# Designing a nanobody against a Microviridae nonstructural protein

The target is a nonstructural protein from Microviridae sp., possibly a single domain of it. The site combines strand residues with an adjoining loop.

Target sequence: MIFKIFSVYDQKAECYLPPFYLPNRNVAVRTFQDSVNNPSHAFNHHPGDYVLVELGEFDDNSASFDIYPALKSLGTAFEYITKEGQPHESQ

Starting nanobody: QVQLVESGGGLVQPGGRLRLSCAASGFKSRIFSMQWYRQSPGTERELVAAIRWASGSKDYGDSVKGRFTISRDNAKTTVYLEMNSLKPEDTATYYCSAQQGLKQYWGRGTQVTVSS

Predicted starting complex, target first:
Amino acid sequence: MIFKIFSVYDQKAECYLPPFYLPNRNVAVRTFQDSVNNPSHAFNHHPGDYVLVELGEFDDNSASFDIYPALKSLGTAFEYITKEGQPHESQ
Amino acid sequence: QVQLVESGGGLVQPGGRLRLSCAASGFKSRIFSMQWYRQSPGTERELVAAIRWASGSKDYGDSVKGRFTISRDNAKTTVYLEMNSLKPEDTATYYCSAQQGLKQYWGRGTQVTVSS
Repeated sequence: MIFKIFSVYDQKAECYLPPFYLPNRNVAVRTFQDSVNNPSHAFNHHPGDYVLVELGEFDDNSASFDIYPALKSLGTAFEYITKEGQPHESQ
Repeated sequence: QVQLVESGGGLVQPGGRLRLSCAASGFKSRIFSMQWYRQSPGTERELVAAIRWASGSKDYGDSVKGRFTISRDNAKTTVYLEMNSLKPEDTATYYCSAQQGLKQYWGRGTQVTVSS
């Protein structure tokens, strides 16, 4: 099976958080969005600092990694905040 | 503040050779990778070659494998593209690119023309 490799880039620290492996981009976006909308999570507290990125692919048959020549940004945490996860503010 | 400056483009006959250089400056933190892209009028920009900065691992577009070589000077933030066995189909504007964090930086490009 070919997994996609994801990470979160911390723009303030200028570093990539430990990577994680999921079957596809849609699962990664959903998982990231759940974390972003969790009030206890750092991604919720500082949504401008964290960006979901796709790094490459992992083949669990050969244990091969294929890292992309350039990282794919899938958006900042700020882009995934729902109305339920936002602090109080006038509309 | 970030600059990518390409050089080495020009006119060359089919079967010829060129070496492109890209000097990068102004980066404050670690670069993920540097790349060469090319684009002809009316087409999308395509990846030609890439080098991951930390590992040194390389990647090539299918149409240039075996003919082009990307390399780097670790002491200077500089990448090279050695182009051998050039074909008319290689005629394009060649762009140097670098990725730092999320940001993709682009040079102005250098023209390569392969013609008799």

Numbering runs sequentially along each chain rather than following an antibody scheme. All structures and binding effects here are inferred by computation, not observed.

The target's strands contribute Y9, E14, Y16, V51, V53, I67 and S73, and its loop contributes Y68, P69, A70 and L71. Initially, the binder's CDR1 and CDR2 mainly meet the loop, while CDR3 reaches both loop and strands. Each trial mutates the template, the best binder so far, and is compared with it.

## Trial 1: S33Y and L102F

What do aromatic rings in CDR1 and CDR3 do? Together they are expected to hurt. In the template, S33 hydrogen-bonds to the backbone of target P69, and L102 rests against target Y9, Q11 and V51. The variant cannot be placed reliably, and neither mutation can be blamed alone.

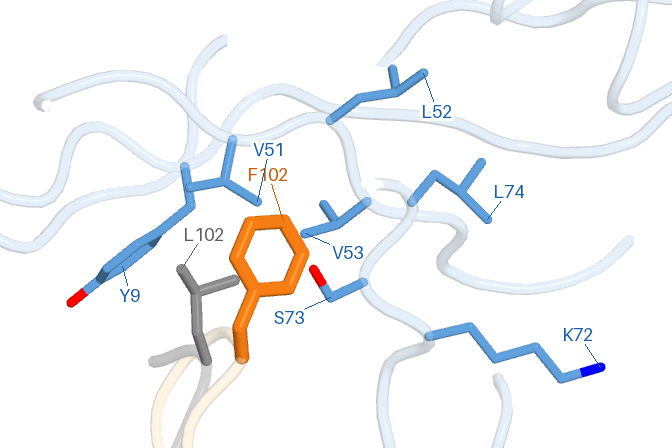
L102F is laid onto the earlier pose near target Y9, V51 and V53, with the old side chain gray, the new one orange and target residues blue. Each close-up shows one of several predicted models, with close polar atoms joined by dashes; some don't hold up in repeat predictions, and the text doesn't count them.

## Trial 2: G101Y

How does tyrosine fare in place of this CDR3 glycine? Predicted binding is weaker. The G101 backbone hydrogen-bonds to target Y16, while the variant's contacts are uncertain. Glycine may permit a backbone shape that other residues adopt less easily.

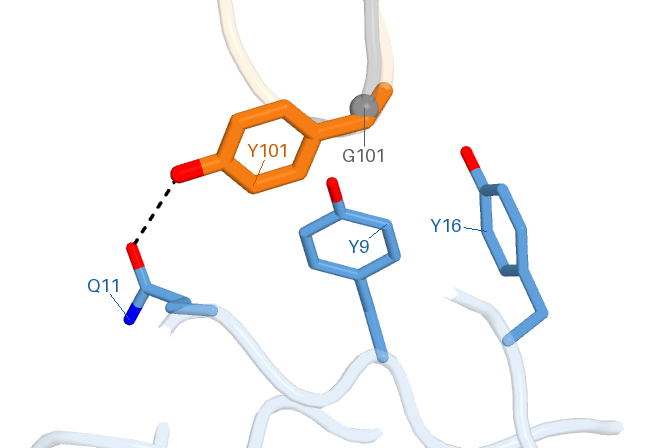
G101Y is shown with target Y9, Q11 and Y16.

## Trial 3: F32L

What if leucine replaces this CDR1 ring? The modelled interaction gets weaker. F32 lies against target I67, A70 and L71. Leucine may cover that surface less well, though no dependable pose confirms this.

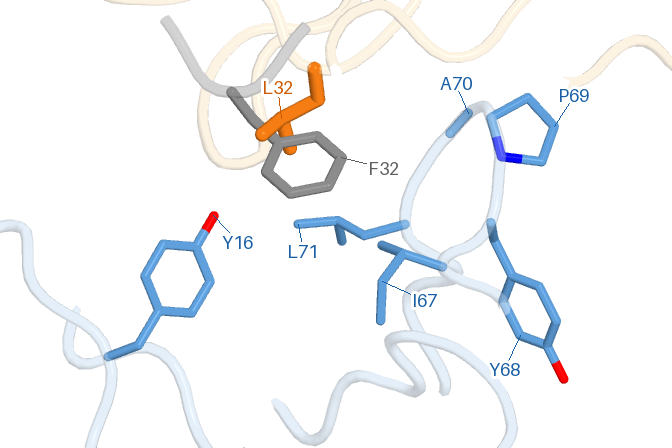
F32L is shown with target I67, A70 and L71.

## Trial 4: A50Y and Q99M

What comes of tyrosine in CDR2 and methionine in CDR3? The pair is expected to hurt. A50 touches target P69, while Q99 contacts target A70 and L71 and hydrogen-bonds to the latter's backbone. The variant's placement is unclear, so crowding and a lost hydrogen bond are only possibilities.

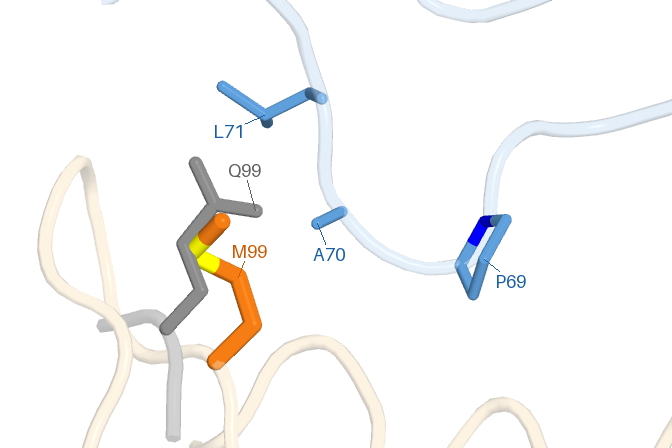
Q99M appears beside target P69, A70 and L71.

## Trial 5: F32T and R52N

How do smaller, polar residues fare in CDR1 and CDR2? Predicted binding weakens. The mutations remove the ring covering target I67, A70 and L71 and the arginine lying against target P69. The new contacts are unresolved, and the two effects cannot be separated.

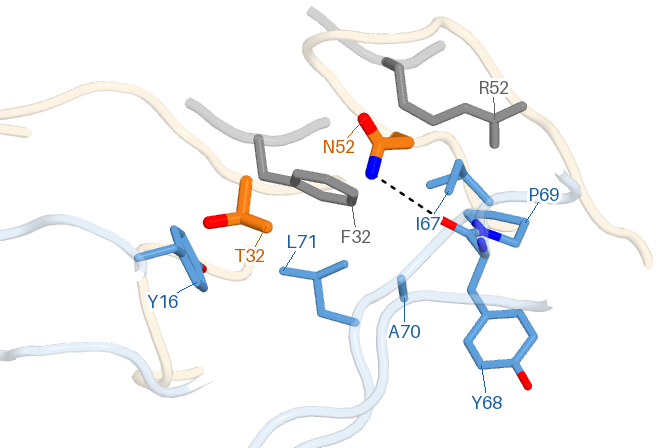
F32T and R52N appear with target I67 through L71.

## Trial 6: F32Y and A54S

What happens when CDR1 and CDR2 each gain a hydroxyl? The modelled interaction gets stronger, and both mutations enter the template. Y32 keeps the contact with target L71 and trades those with I67 and A70 for a hydrogen bond to the target's Y68 backbone. Binder R52 also bonds to that backbone, and binder D59 now meets target P69. Position 54 makes no steady contact before or after, so the new bonds are a plausible explanation, although neither mutation is tested alone.

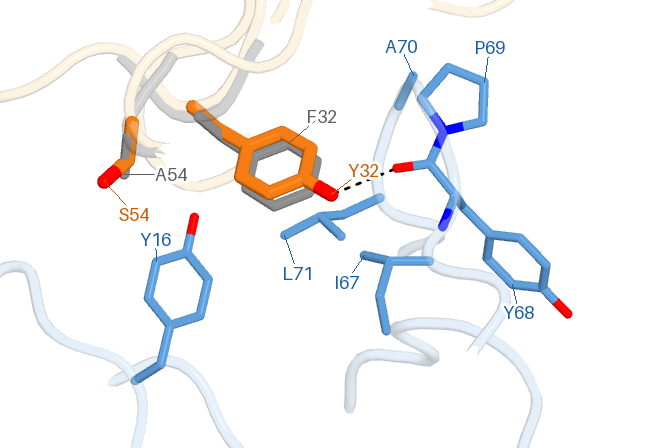
F32Y and A54S appear with target Y68, P69 and L71.

## Trial 7: K28T

Does removing this CDR1 charge matter? Predicted binding is about the same, and the template keeps K28. Neither lysine nor threonine steadily touches the target. Elsewhere, binder D59 approaches the like-charged target D66, without an evident net cost.

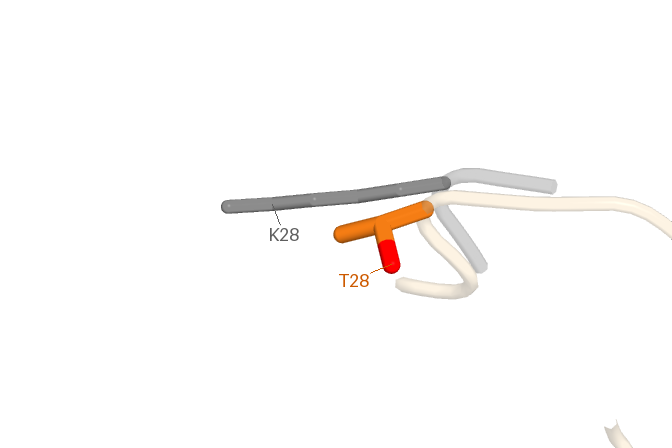
K28T is shown with no target residue close enough to draw.

## Trial 8: L102I

What does moving a side-chain branch in CDR3 do? It is expected to help, and I102 is carried forward. Isoleucine keeps leucine's contacts with target Y9, V51 and V53 but drops L71. The binder also loses hydrogen bonds from S29 to target E14 and from R52 to target Y68, plus A50's packing against target P69. These losses do not explain the gain.

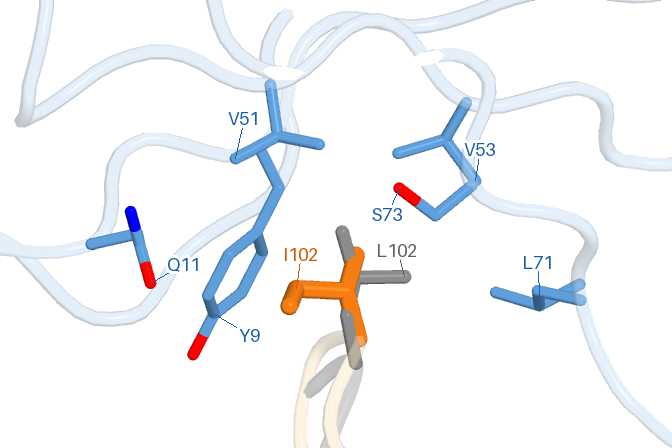
L102I is shown with target Y9, V51, V53 and L71.

## Trial 9: K103R

What if one positive CDR3 residue replaces another? The modelled interaction weakens. Neither side chain has a lasting target contact, so the contacts offer no explanation.

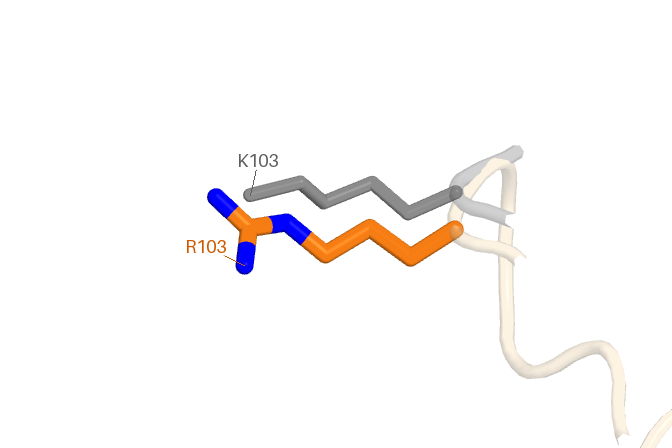
K103R appears with no target residue within drawing range.

## Trial 10: A50G

How much does one CDR2 methyl group matter? Without it, predicted binding is far weaker. A50 only grazes target P69, and glycine makes no steady contact. Binder Y32 and R52 actually gain contacts, so the cost may lie in glycine loosening the binder's local structure.

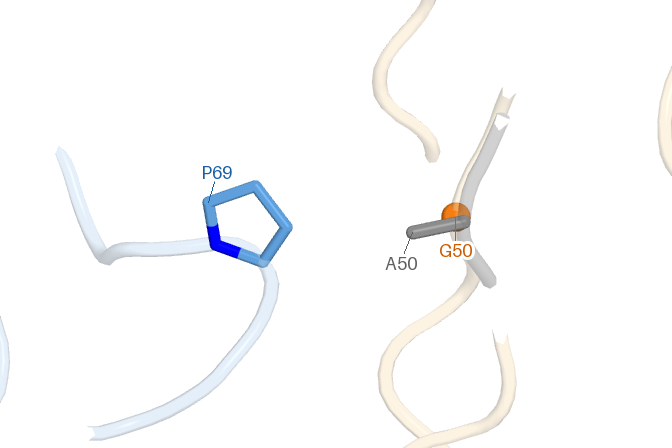
A50G is shown beside target P69.

## Trial 11: Y32M and G101P

What follows from methionine in CDR1 and proline in CDR3? They are expected to hurt greatly. Methionine lacks the hydroxyl with which Y32 can bond to target Y68, and proline's constrained backbone may disrupt the bond from position 101 to target Y16. Without a trustworthy pose, both explanations remain tentative.

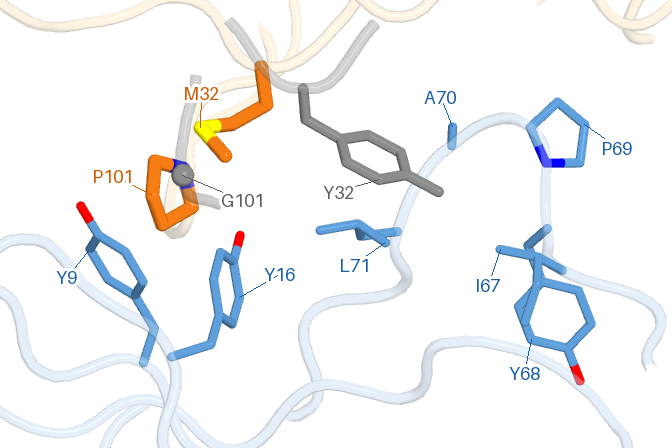
Y32M and G101P appear with target Y16, Y68 and L71.

## Trial 12: Q99F and I102V

How does CDR3 respond to adding a ring and shortening a side chain? The modelled interaction gets much weaker. F99 still touches target A70 and L71 but loses glutamine's hydrogen bond to the L71 backbone. V102 retains target Y9 and V51 but not V53. The missing bond is a plausible cause, though this trial does not isolate it.

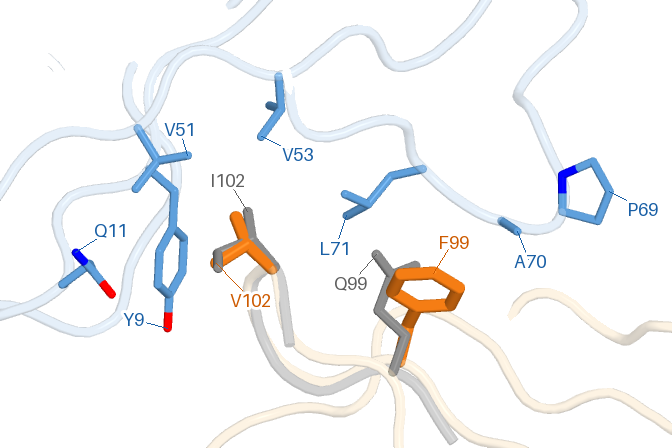
Q99F and I102V appear with target Y9, V51, V53, A70 and L71.

## Trial 13: Y32F and R52T

What if phenylalanine returns to CDR1 while threonine enters CDR2? Predicted binding is much weaker. In the template, Y32 and R52 hydrogen-bond to the backbones of target Y68 and I67, respectively. Both bonds may be lost, but the variant's position is too uncertain to tell.

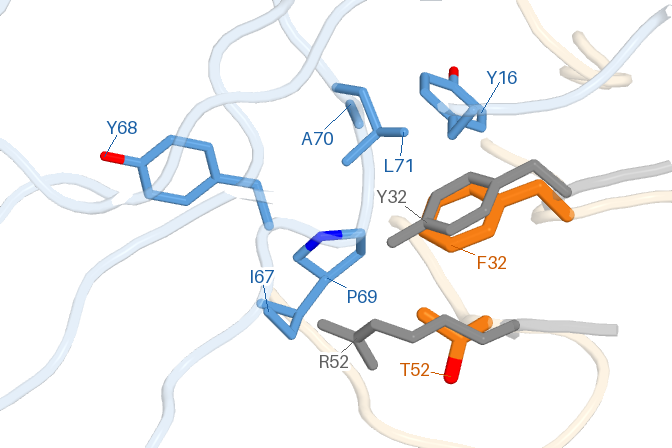
Y32F and R52T are shown with target I67, Y68 and L71.

## Trial 14: G101N

How does a small amide fare at this CDR3 position? It is expected to hurt. N101 touches and hydrogen-bonds to target Y9, but glycine's backbone bond to target Y16 disappears. The new contacts apparently do not make up for the arrangement that glycine allows.

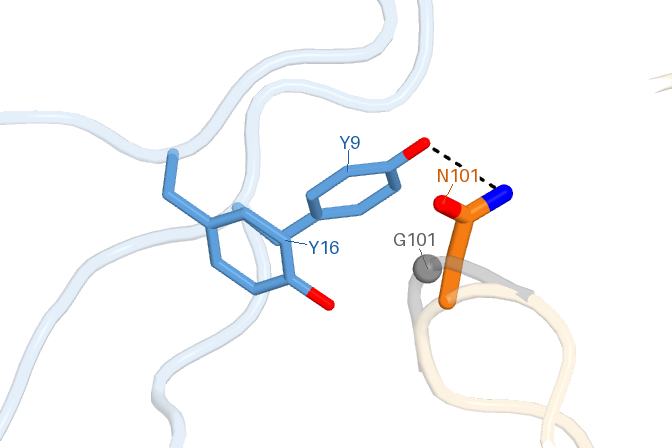
G101N is shown with target Y9 and Y16.

## Trial 15: Y32L

What does leucine do in place of the CDR1 tyrosine? The modelled interaction becomes far weaker. L32 leans on target Y16, giving up the bond to target Y68 and the contact with L71. Binder A50 and R52 regain loop contacts without rescuing the design, which suggests that tyrosine's combination of ring and hydroxyl matters.

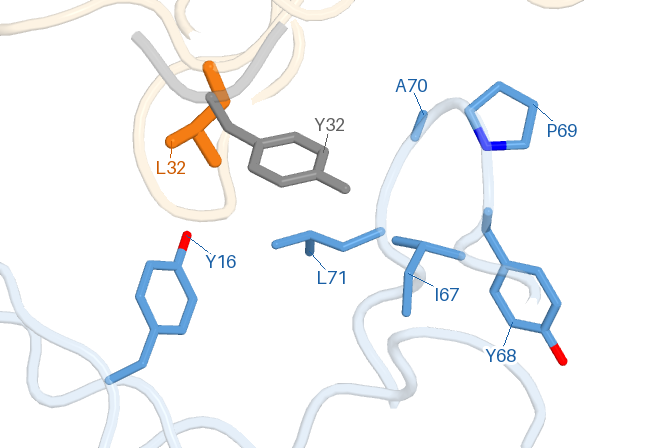
L32 and the tyrosine it replaces in Y32L appear with target Y16, Y68 and L71.

## Trial 16: S57K and I102A

What results from lysine in CDR2 and alanine in CDR3? Predicted binding is stronger, and both mutations join the template. Position 57 has no steady target contact either way. A102 keeps target Y9 and V51 but loses V53, while contact with target A70 passes from binder Q99 to Q35. These shifts do not clearly explain the gain, and neither mutation earns sole credit.

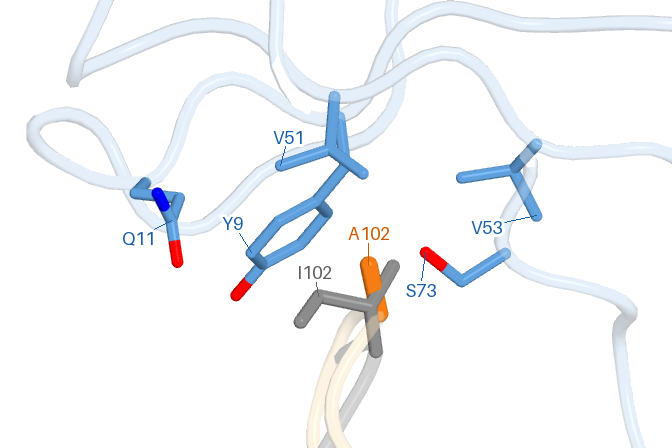
I102A is shown with target Y9, V51 and V53.

## Trial 17: Y32T and R52I

How do beta-branched residues fare in CDR1 and CDR2? The pair is expected to hurt severely. T32 hydrogen-bonds to target Y16 instead of holding Y68 and L71. I52 merely brushes target I67, Y68 and P69, losing arginine's bond to the I67 backbone. Binder S33 also loses its bond to target P69. Gains at binder S29, A50 and Q99 seem unable to offset this looser hold on the loop.

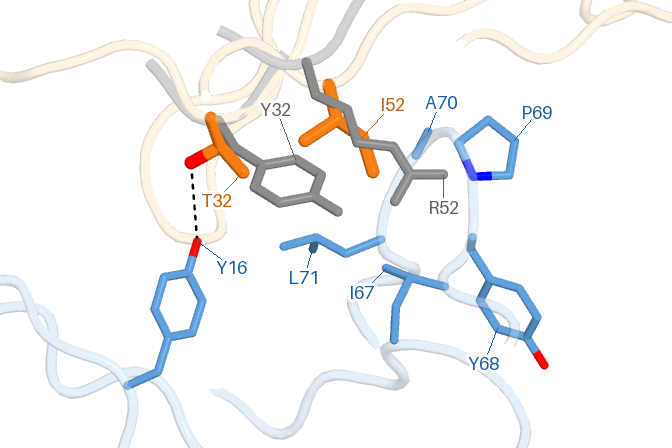
Y32T and R52I appear with target Y16, I67, Y68 and P69.

## The resulting design

The best design comes from trial 16 and carries F32Y, A54S, S57K and L102A relative to the start. Its predicted binding is far stronger than the starting nanobody's, with moderate confidence in the modelled interface.

Final sequence: QVQLVESGGGLVQPGGRLRLSCAASGFKSRIYSMQWYRQSPGTERELVAAIRWSSGKKDYGDSVKGRFTISRDNAKTTVYLEMNSLKPEDTATYYCSAQQGAKQYWGRGTQVTVSS

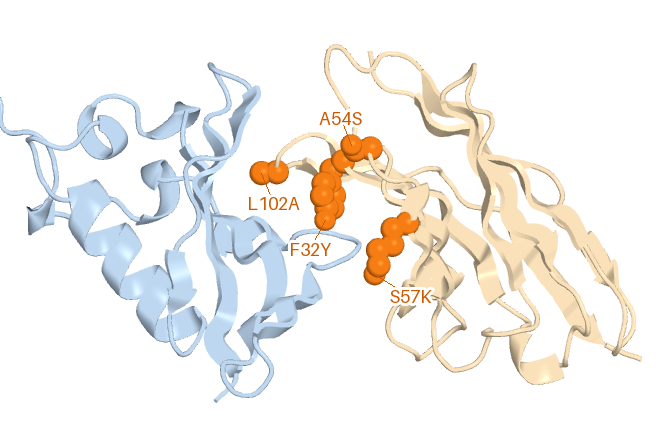
The whole final complex shows the target in pale blue and the binder in pale orange, with side chains that differ from the start as orange spheres.

## What this target wants

The predictions favor hydrogen bonds to the target's backbone in and beside its loop: binder R52 to I67, Y32 to Y68, S33 to P69 and Q99 to L71. That suggests keeping a long donor at 52, a hydroxyl-bearing ring at 32, a small polar residue at 33 and an amide at 99. Binder Q35 and D59 add packing against target A70 and P69, respectively.

On the strands, they favor binder G101 for its backbone bond to target Y16, and an aliphatic residue at 102 against target Y9 and V51. Isoleucine outperforms leucine there, and alanine suffices alongside K57.

They disfavor nonaromatic residues at binder position 32, replacing G101, and even the modest mutations A50G and K103R. Replacing binder S33, R52 or Q99 also looks risky, although those positions are only tested in paired mutations.